# Reading the interface of a minibinder for a DUF6794 protein

The target is a DUF6794 domain-containing protein from Chlorobiaceae, and the sequence here may be just one domain of it. Its site combines helices and loops, with a patch of nonpolar side chains bordered by acidic and basic ones.

Target sequence: MPDPSLWPKTIDDAVERVIASMSEKEKSELGNSSEKELINFHFGLGWVIRNEFGLYQGNDALLKACARSRFNTFESLIFMNDPDEASGFIIEEVWKRLKRDAQTMSQRLIS

The starting design is a 72-residue minibinder with three helices: SLTERKIKRMRKRLPAILEIYAEESKKAGGGAPLTEEELKELKERGEKFIEEQYPYSETKEEAYEELRKERQ

Predicted structure:
């Protein structure tokens, strides 16, 4: 049962916690996924994010951080304040970091 | 329905969304707060978007449903 005082309140903290909780196998599965395949994580990793980070339970700080990060129009704020969309955003941010780390490793081996 | 629950949830969050937008608008506009008429217009615009576009402009609901079927 997550304690509200322990919920991540920034995107960076959320992403770090997700990565820290993932096994190497889980990181490989996500990192090898295409952008279109990220929806497949909605009921696995996404569910963990929504429930462990309190997105339905009042973690407005994290929801607001996600909304501000993607702020473009008034309508975009409405969209990102949905916990389903916010967890998808966090998965995408984790995915970007994992793909960037994998690309860096590949470039070192080639060079 | 799932769509109606999603709409109700986003309506409850609309005041928080307006607060974020007002804060960002104030930063961009040199500190000038939104007027009451501007806030009323935004509230009406947000309510319309939540009811008419948000649930139907996304394919994610279809994707979530397909994932549920595949997990059986």

All structures and changes in binding described here come from computation, not from measurement. Each variant is made from, and compared with, the best design so far, called the parent.

## The nonpolar patch and helix 3

Q: Binder Leu18 rests on target Phe74, Gly46 grazes target Phe74 and Ile78, and Phe49 lies against target Glu75 and Ile78. How do L18K, G46A and F49Y together alter recognition of the target?

A: Predicted recognition worsens, and the parent stays. The variant cannot be placed reliably, so its contacts are unknown. Putting a charge beside the target's Phe74 ring may be costly, but the three effects cannot be separated.

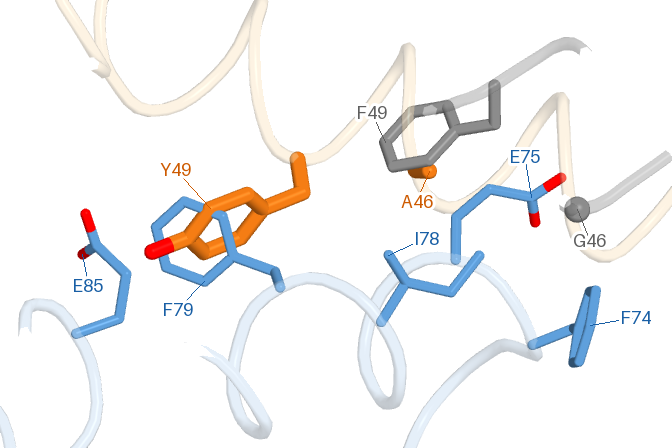
F49Y and G46A on the parent's pose near target Phe74, Glu75 and Ile78, with old side chains gray, new ones orange and target residues blue. The close-ups each come from a single predicted structure, whose polar contacts are dashed; the text counts only contacts that most of the models share.

Q: Lys60, in binder helix 3, forms a salt bridge with target Glu85. Does the K60N variant gain or lose affinity?

A: Neither; predicted affinity is about the same, and the parent is kept. Asn60 makes no lasting contact and the binder shifts, suggesting that this salt bridge is dispensable.

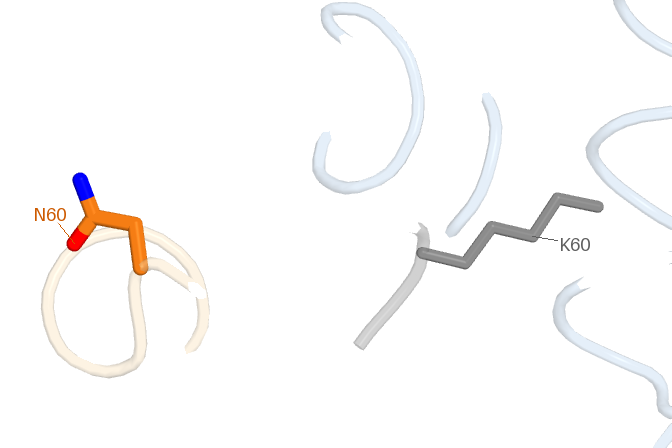
K60N, with the parent laid onto the new pose.

Q: Glu65, also in binder helix 3, has no stable contact with the target. True or false: E65K changes binding very little.

A: False; predicted binding improves, and E65K is carried forward. Lys65 has no stable contact either. Reversing the charge might suit the site's acidic residues at long range, but no direct interaction explains the gain.

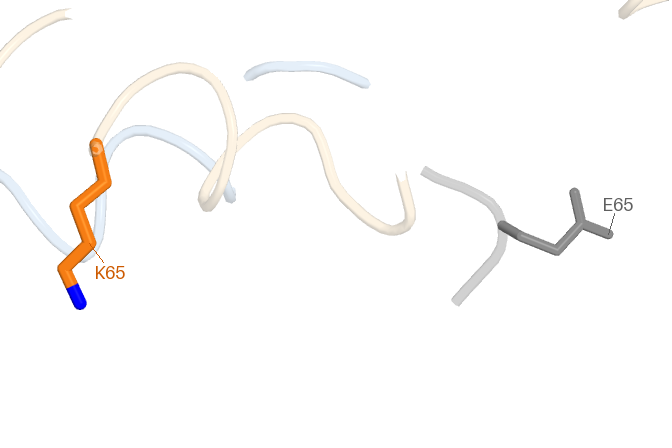
E65K, with the previous binder laid onto the new pose.

## The contact faces of helices 1 and 2

Q: Binder Leu14 touches target Ile78, Glu24 pairs with target Arg68 and touches Phe71, and Arg45 pairs with target Glu75 and touches Phe74. Do L14N, E24L and R45K leave binding unchanged?

A: No, predicted binding goes down sharply, and the variant is dropped. No dependable pose emerges. A polar group at a nonpolar contact and the removal of an acid beside target Arg68 are both plausible causes.

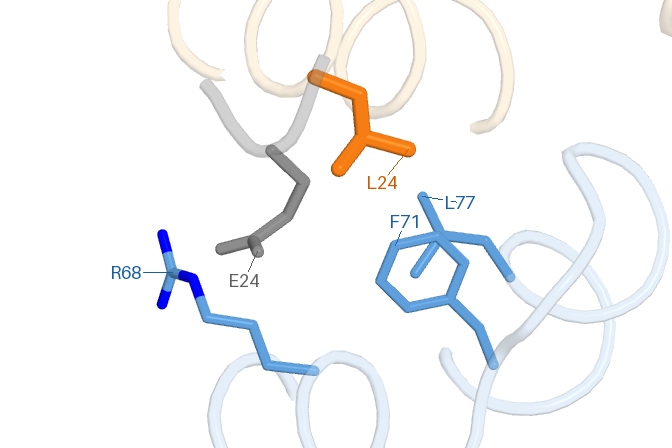
E24L on the parent's pose, near target Arg68, Phe71 and Leu77.

Q: Binder Lys6 forms salt bridges with target Asp82 and Asp84, Ile50 sits against target Ile78, and Glu61 has no steady partner. Briefly: what do K6R, I50V and E61D do to binding?

A: They are predicted to impair it, so the parent stays. Arg6 keeps both bridges and adds target Glu85, Asp61 remains unengaged, and the shorter Val50 hardly reaches target Ile78. Lost packing may outweigh the added charge pairing, though no substitution is tested alone.

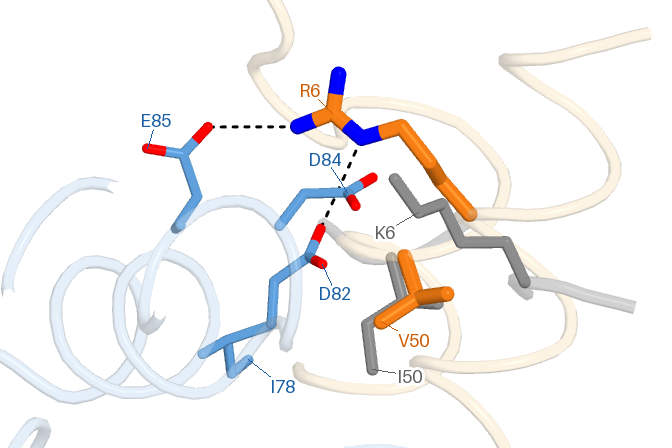
K6R and I50V with target Ile78, Asp82, Asp84 and Glu85.

Q: Binder Lys12 has no steady contact, Ile17 lies against target Phe74, Leu77, Ile78 and Asn81, and loop residue Tyr54 just brushes target Asp82. Does the K12E, I17T and Y54K variant enhance binding?

A: Yes, it greatly enhances predicted binding and becomes the parent. Thr17 keeps the nonpolar contacts and hydrogen-bonds to target Asn81, while Glu12 and Lys54 make no lasting contact. The pose shifts, and binder Lys6 trades target Asp84 for Glu85 and the backbone of Phe79. Threonine's methyl and hydroxyl groups seem suited to this partly polar spot, but the credit belongs to the trio.

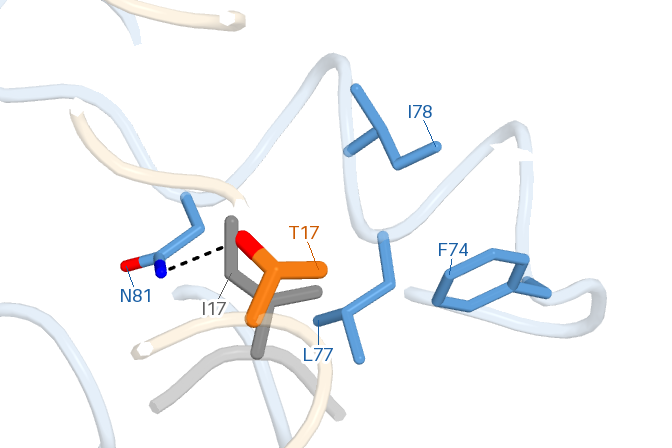
I17T with target Phe74, Leu77, Ile78 and Asn81.

Q: Binder Arg9 leans on target Tyr56 and pairs with Asp82 and Asp84. How does R9Y alter recognition?

A: Modelled recognition worsens, and Arg9 stays. Tyr9 lies against target Tyr56, Asp82 and Pro83, but a neutral ring cannot form salt bridges, which probably accounts for the loss.

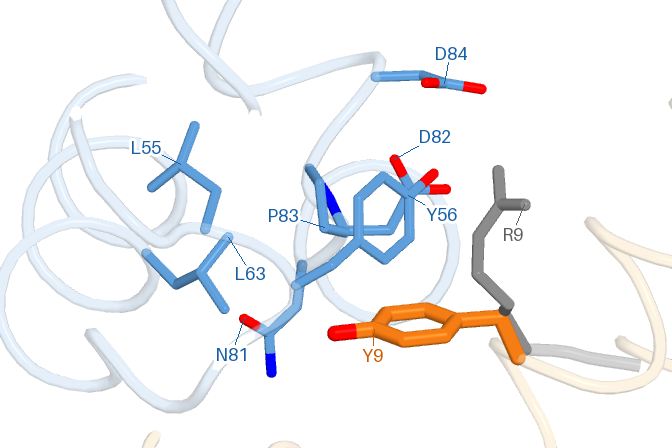
R9Y with target Tyr56, Asp82, Pro83 and Asp84.

Q: Binder Glu23 pairs with target Lys64, while Leu42 and Ile50 in helix 2 touch target Phe74 and Ile78, respectively. Does the E23D, L42F and I50V variant gain or lose affinity?

A: It loses a great deal of predicted affinity and is set aside. In a shifted pose, Asp23 lacks the salt bridge, Phe42 still meets target Phe74, and Val50 only skims Ile78. Both variants containing I50V fare worse, which casts suspicion on the shorter side chain without isolating it.

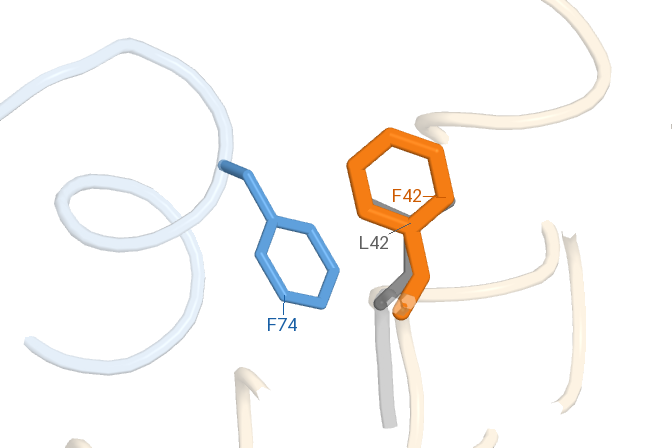
L42F beside target Phe74, with the parent laid onto the new pose.

Q: Leu14, in binder helix 1, rests on target Ile78. True or false: L14I changes binding very little.

A: False; predicted binding deteriorates severely, and Leu14 stays. Ile14 has no stable target contact. Isoleucine has the same atoms as leucine but branches nearer the backbone, so shape appears to matter here as well as nonpolar character.

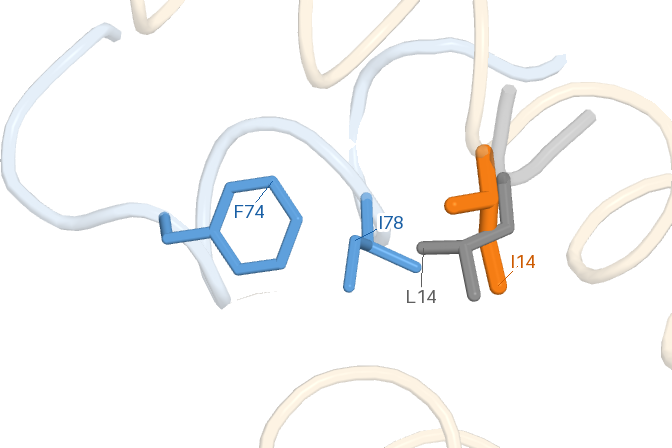
L14I with target Phe74 and Ile78.

## The outer surface and helix 1

Q: Gly29, late in binder helix 1, makes no steady target contact. Does G29N leave binding unchanged?

A: No, computed binding goes up, and this variant becomes the parent. Asn29 does not engage the target either, so contacts offer no explanation. Replacing a flexible glycine may steady the local backbone.

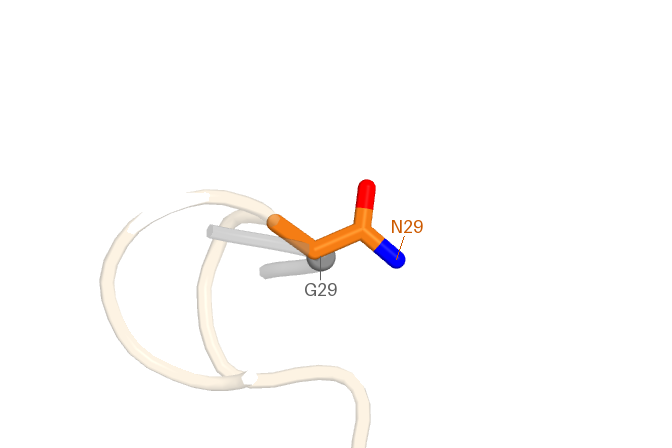
G29N in close-up.

Q: Glu58 lies in a binder loop with no stable target contact. Briefly: what does E58P do to binding?

A: It has essentially no predicted effect and is not adopted. Pro58 is likewise unengaged, and binder Leu2 loses its contact with target Phe79. The loop seems to tolerate proline's rigidity.

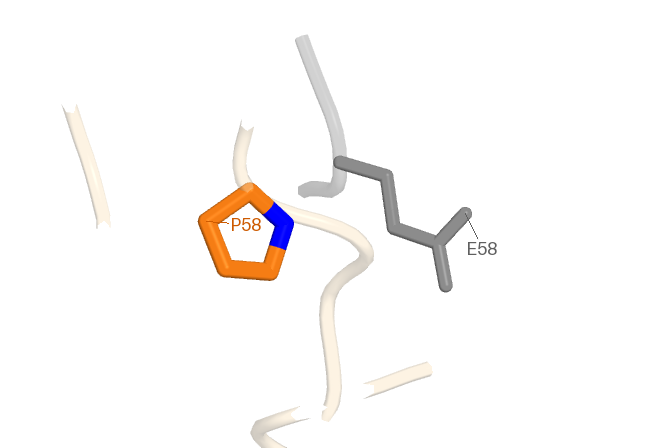
E58P in close-up.

Q: Binder Arg9 still meets target Tyr56, Asp82 and Asp84. Does the R9K variant enhance binding?

A: No, it reduces predicted binding, and the parent stands. The binder shifts, Lys9 touches target Met80 instead, and binder Arg13 loses its salt bridge to target Asp60. Together with R9Y, this suggests that the position needs arginine's reach and broad charged tip, which neither a ring nor a simple positive charge replaces.

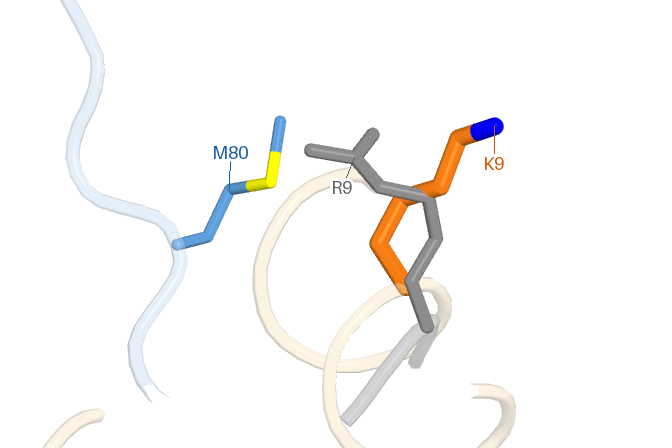
R9K near target Met80, with the parent laid onto the new pose.

Q: Binder Leu14 sits against target Ile78 in this parent too. How does L14E alter recognition?

A: Predicted recognition worsens greatly, and leucine is retained. Glu14 leaves target Ile78 and only grazes Phe74. A carboxylate is a poor partner for a nonpolar surface, and as with L14I, the likely cost is the loss of leucine's fit.

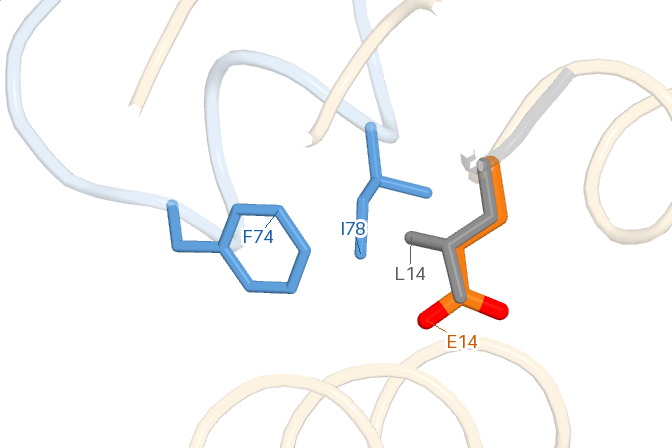
L14E with target Phe74 and Ile78.

## The rim and the centre of the site

Q: Glu70, in binder helix 3, lightly brushes target Phe79. Does the E70V variant gain or lose affinity?

A: Neither; predicted affinity is roughly conserved, and the parent stays. Val70 has no lasting contact, so the original one probably contributes little.

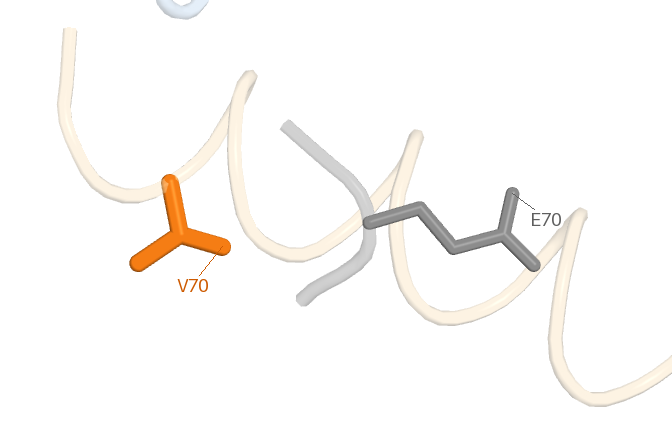
E70V, with the parent laid onto the new pose.

Q: Lys27, in binder helix 1, lies close to target Arg68, another positive charge. True or false: K27A changes binding very little.

A: False; predicted binding deteriorates sharply, and Lys27 is kept. Ala27 makes no stable contact, the pose shifts, and binder Lys6 loses its links to target Glu85 and the Phe79 backbone. Removing a repulsion would ordinarily help, so the local contacts do not explain this. Lysine may instead support the binder's own structure or orientation.

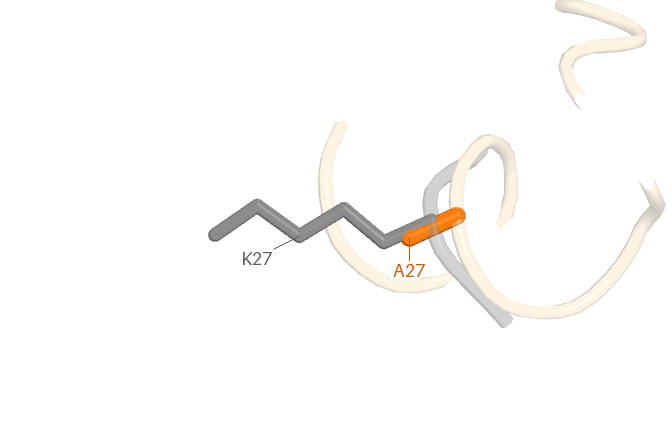
K27A, with the parent laid onto the new pose.

Q: Binder Glu4 and Lys8 in helix 1, and Glu52 in helix 2, all lack steady target contacts. Do E4K, K8R and E52K leave binding unchanged?

A: Yes, modelled binding is about the same, and the parent is kept. None of the new side chains engages the target. Extra positive charge is apparently no general recipe for this site.

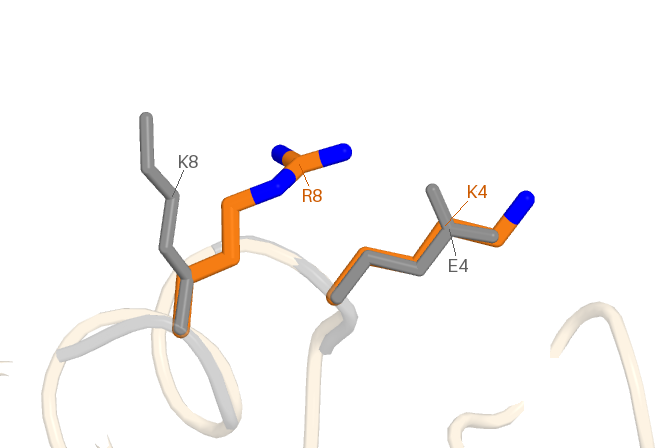
E4K and K8R in close-up.

Q: Binder Arg13 pairs with target Asp60 and hydrogen-bonds to Asn81, Gly46 skims target Phe74 and Ile78, and Phe49 rests on target Glu75 and Ile78. Briefly: what do R13G, G46F and F49L do to binding?

A: They severely impair predicted binding, and the variant is discarded. Its position on the target is uncertain. Glycine cannot make arginine's side-chain bonds, a ring at 46 may crowd the interface, and leucine offers less surface at 49. Any of these could contribute.

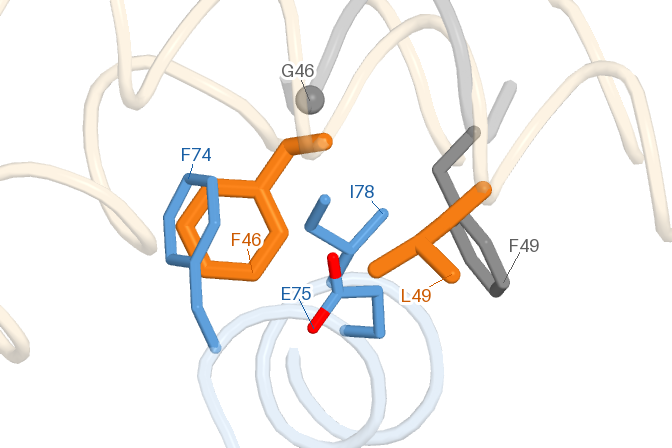
F49L and G46F on the parent's pose, near target Phe74, Glu75 and Ile78.

Q: Binder Lys8, Glu52 and Glu58 have no stable partners on the target. Does the K8R, E52K and E58P variant enhance binding?

A: No, predicted binding is essentially unaltered, and the parent stays. The replacements find no partners either, consistent with the tolerance these positions showed earlier.

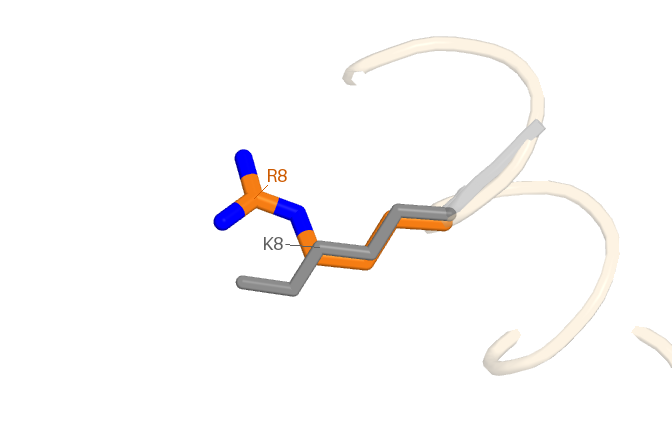
K8R in close-up.

## What the target wants from a binder

The best design is the G29N variant, which also inherits K12E, I17T, Y54K and E65K. It is predicted to bind far better than the starting design, and its interface is modelled with confidence.

Final sequence: SLTERKIKRMRERLPATLEIYAEESKKANGGAPLTEEELKELKERGEKFIEEQKPYSETKEEAYKELRKERQ

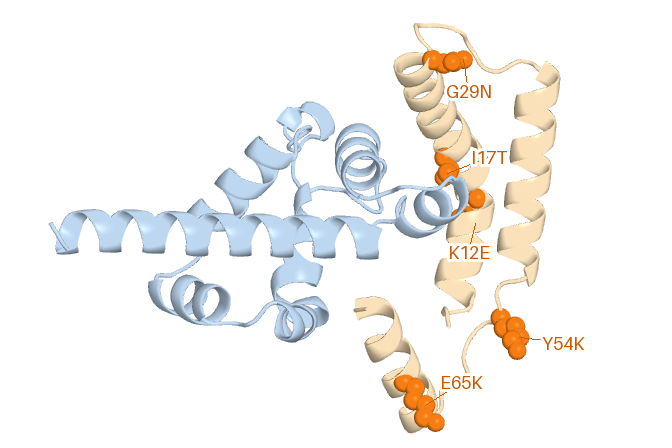
The final complex, with the target pale blue, the binder pale orange and side chains that differ from the start as orange spheres.

The predictions favor a closely fitted, largely nonpolar surface over target Phe74, Leu77 and Ile78. Binder Met10, Leu14, Leu18, Ile20 and Tyr21 supply it from helix 1, and Leu42, Phe49 and Ile50 from helix 2. The case for leucine at 14 is the clearest. Support for Leu18, Phe49, Ile50 and a tiny residue at 46 comes only from combined substitutions.

Around that patch, they favor matched polar partners. Binder Arg9 meets target Asp82 and Asp84, Lys6 meets target Asp82 and Glu85, and Arg13 meets target Asp60 and Asn81. Of these, only arginine at 9 is tested alone. Binder Thr17 combines packing with a hydrogen bond to target Asn81, while binder Glu23 and Glu24 pair with target Lys64 and Arg68.

The predictions disfavor isoleucine or an acid at binder position 14, tyrosine or lysine at 9, and alanine at 27. They favor Asn29 and Lys65 although neither steadily touches the target, and they tolerate the changes tried at 4, 8, 52, 58, 60 and 70. Above all, they argue against assuming that a similar side chain is a safe replacement on the contact face.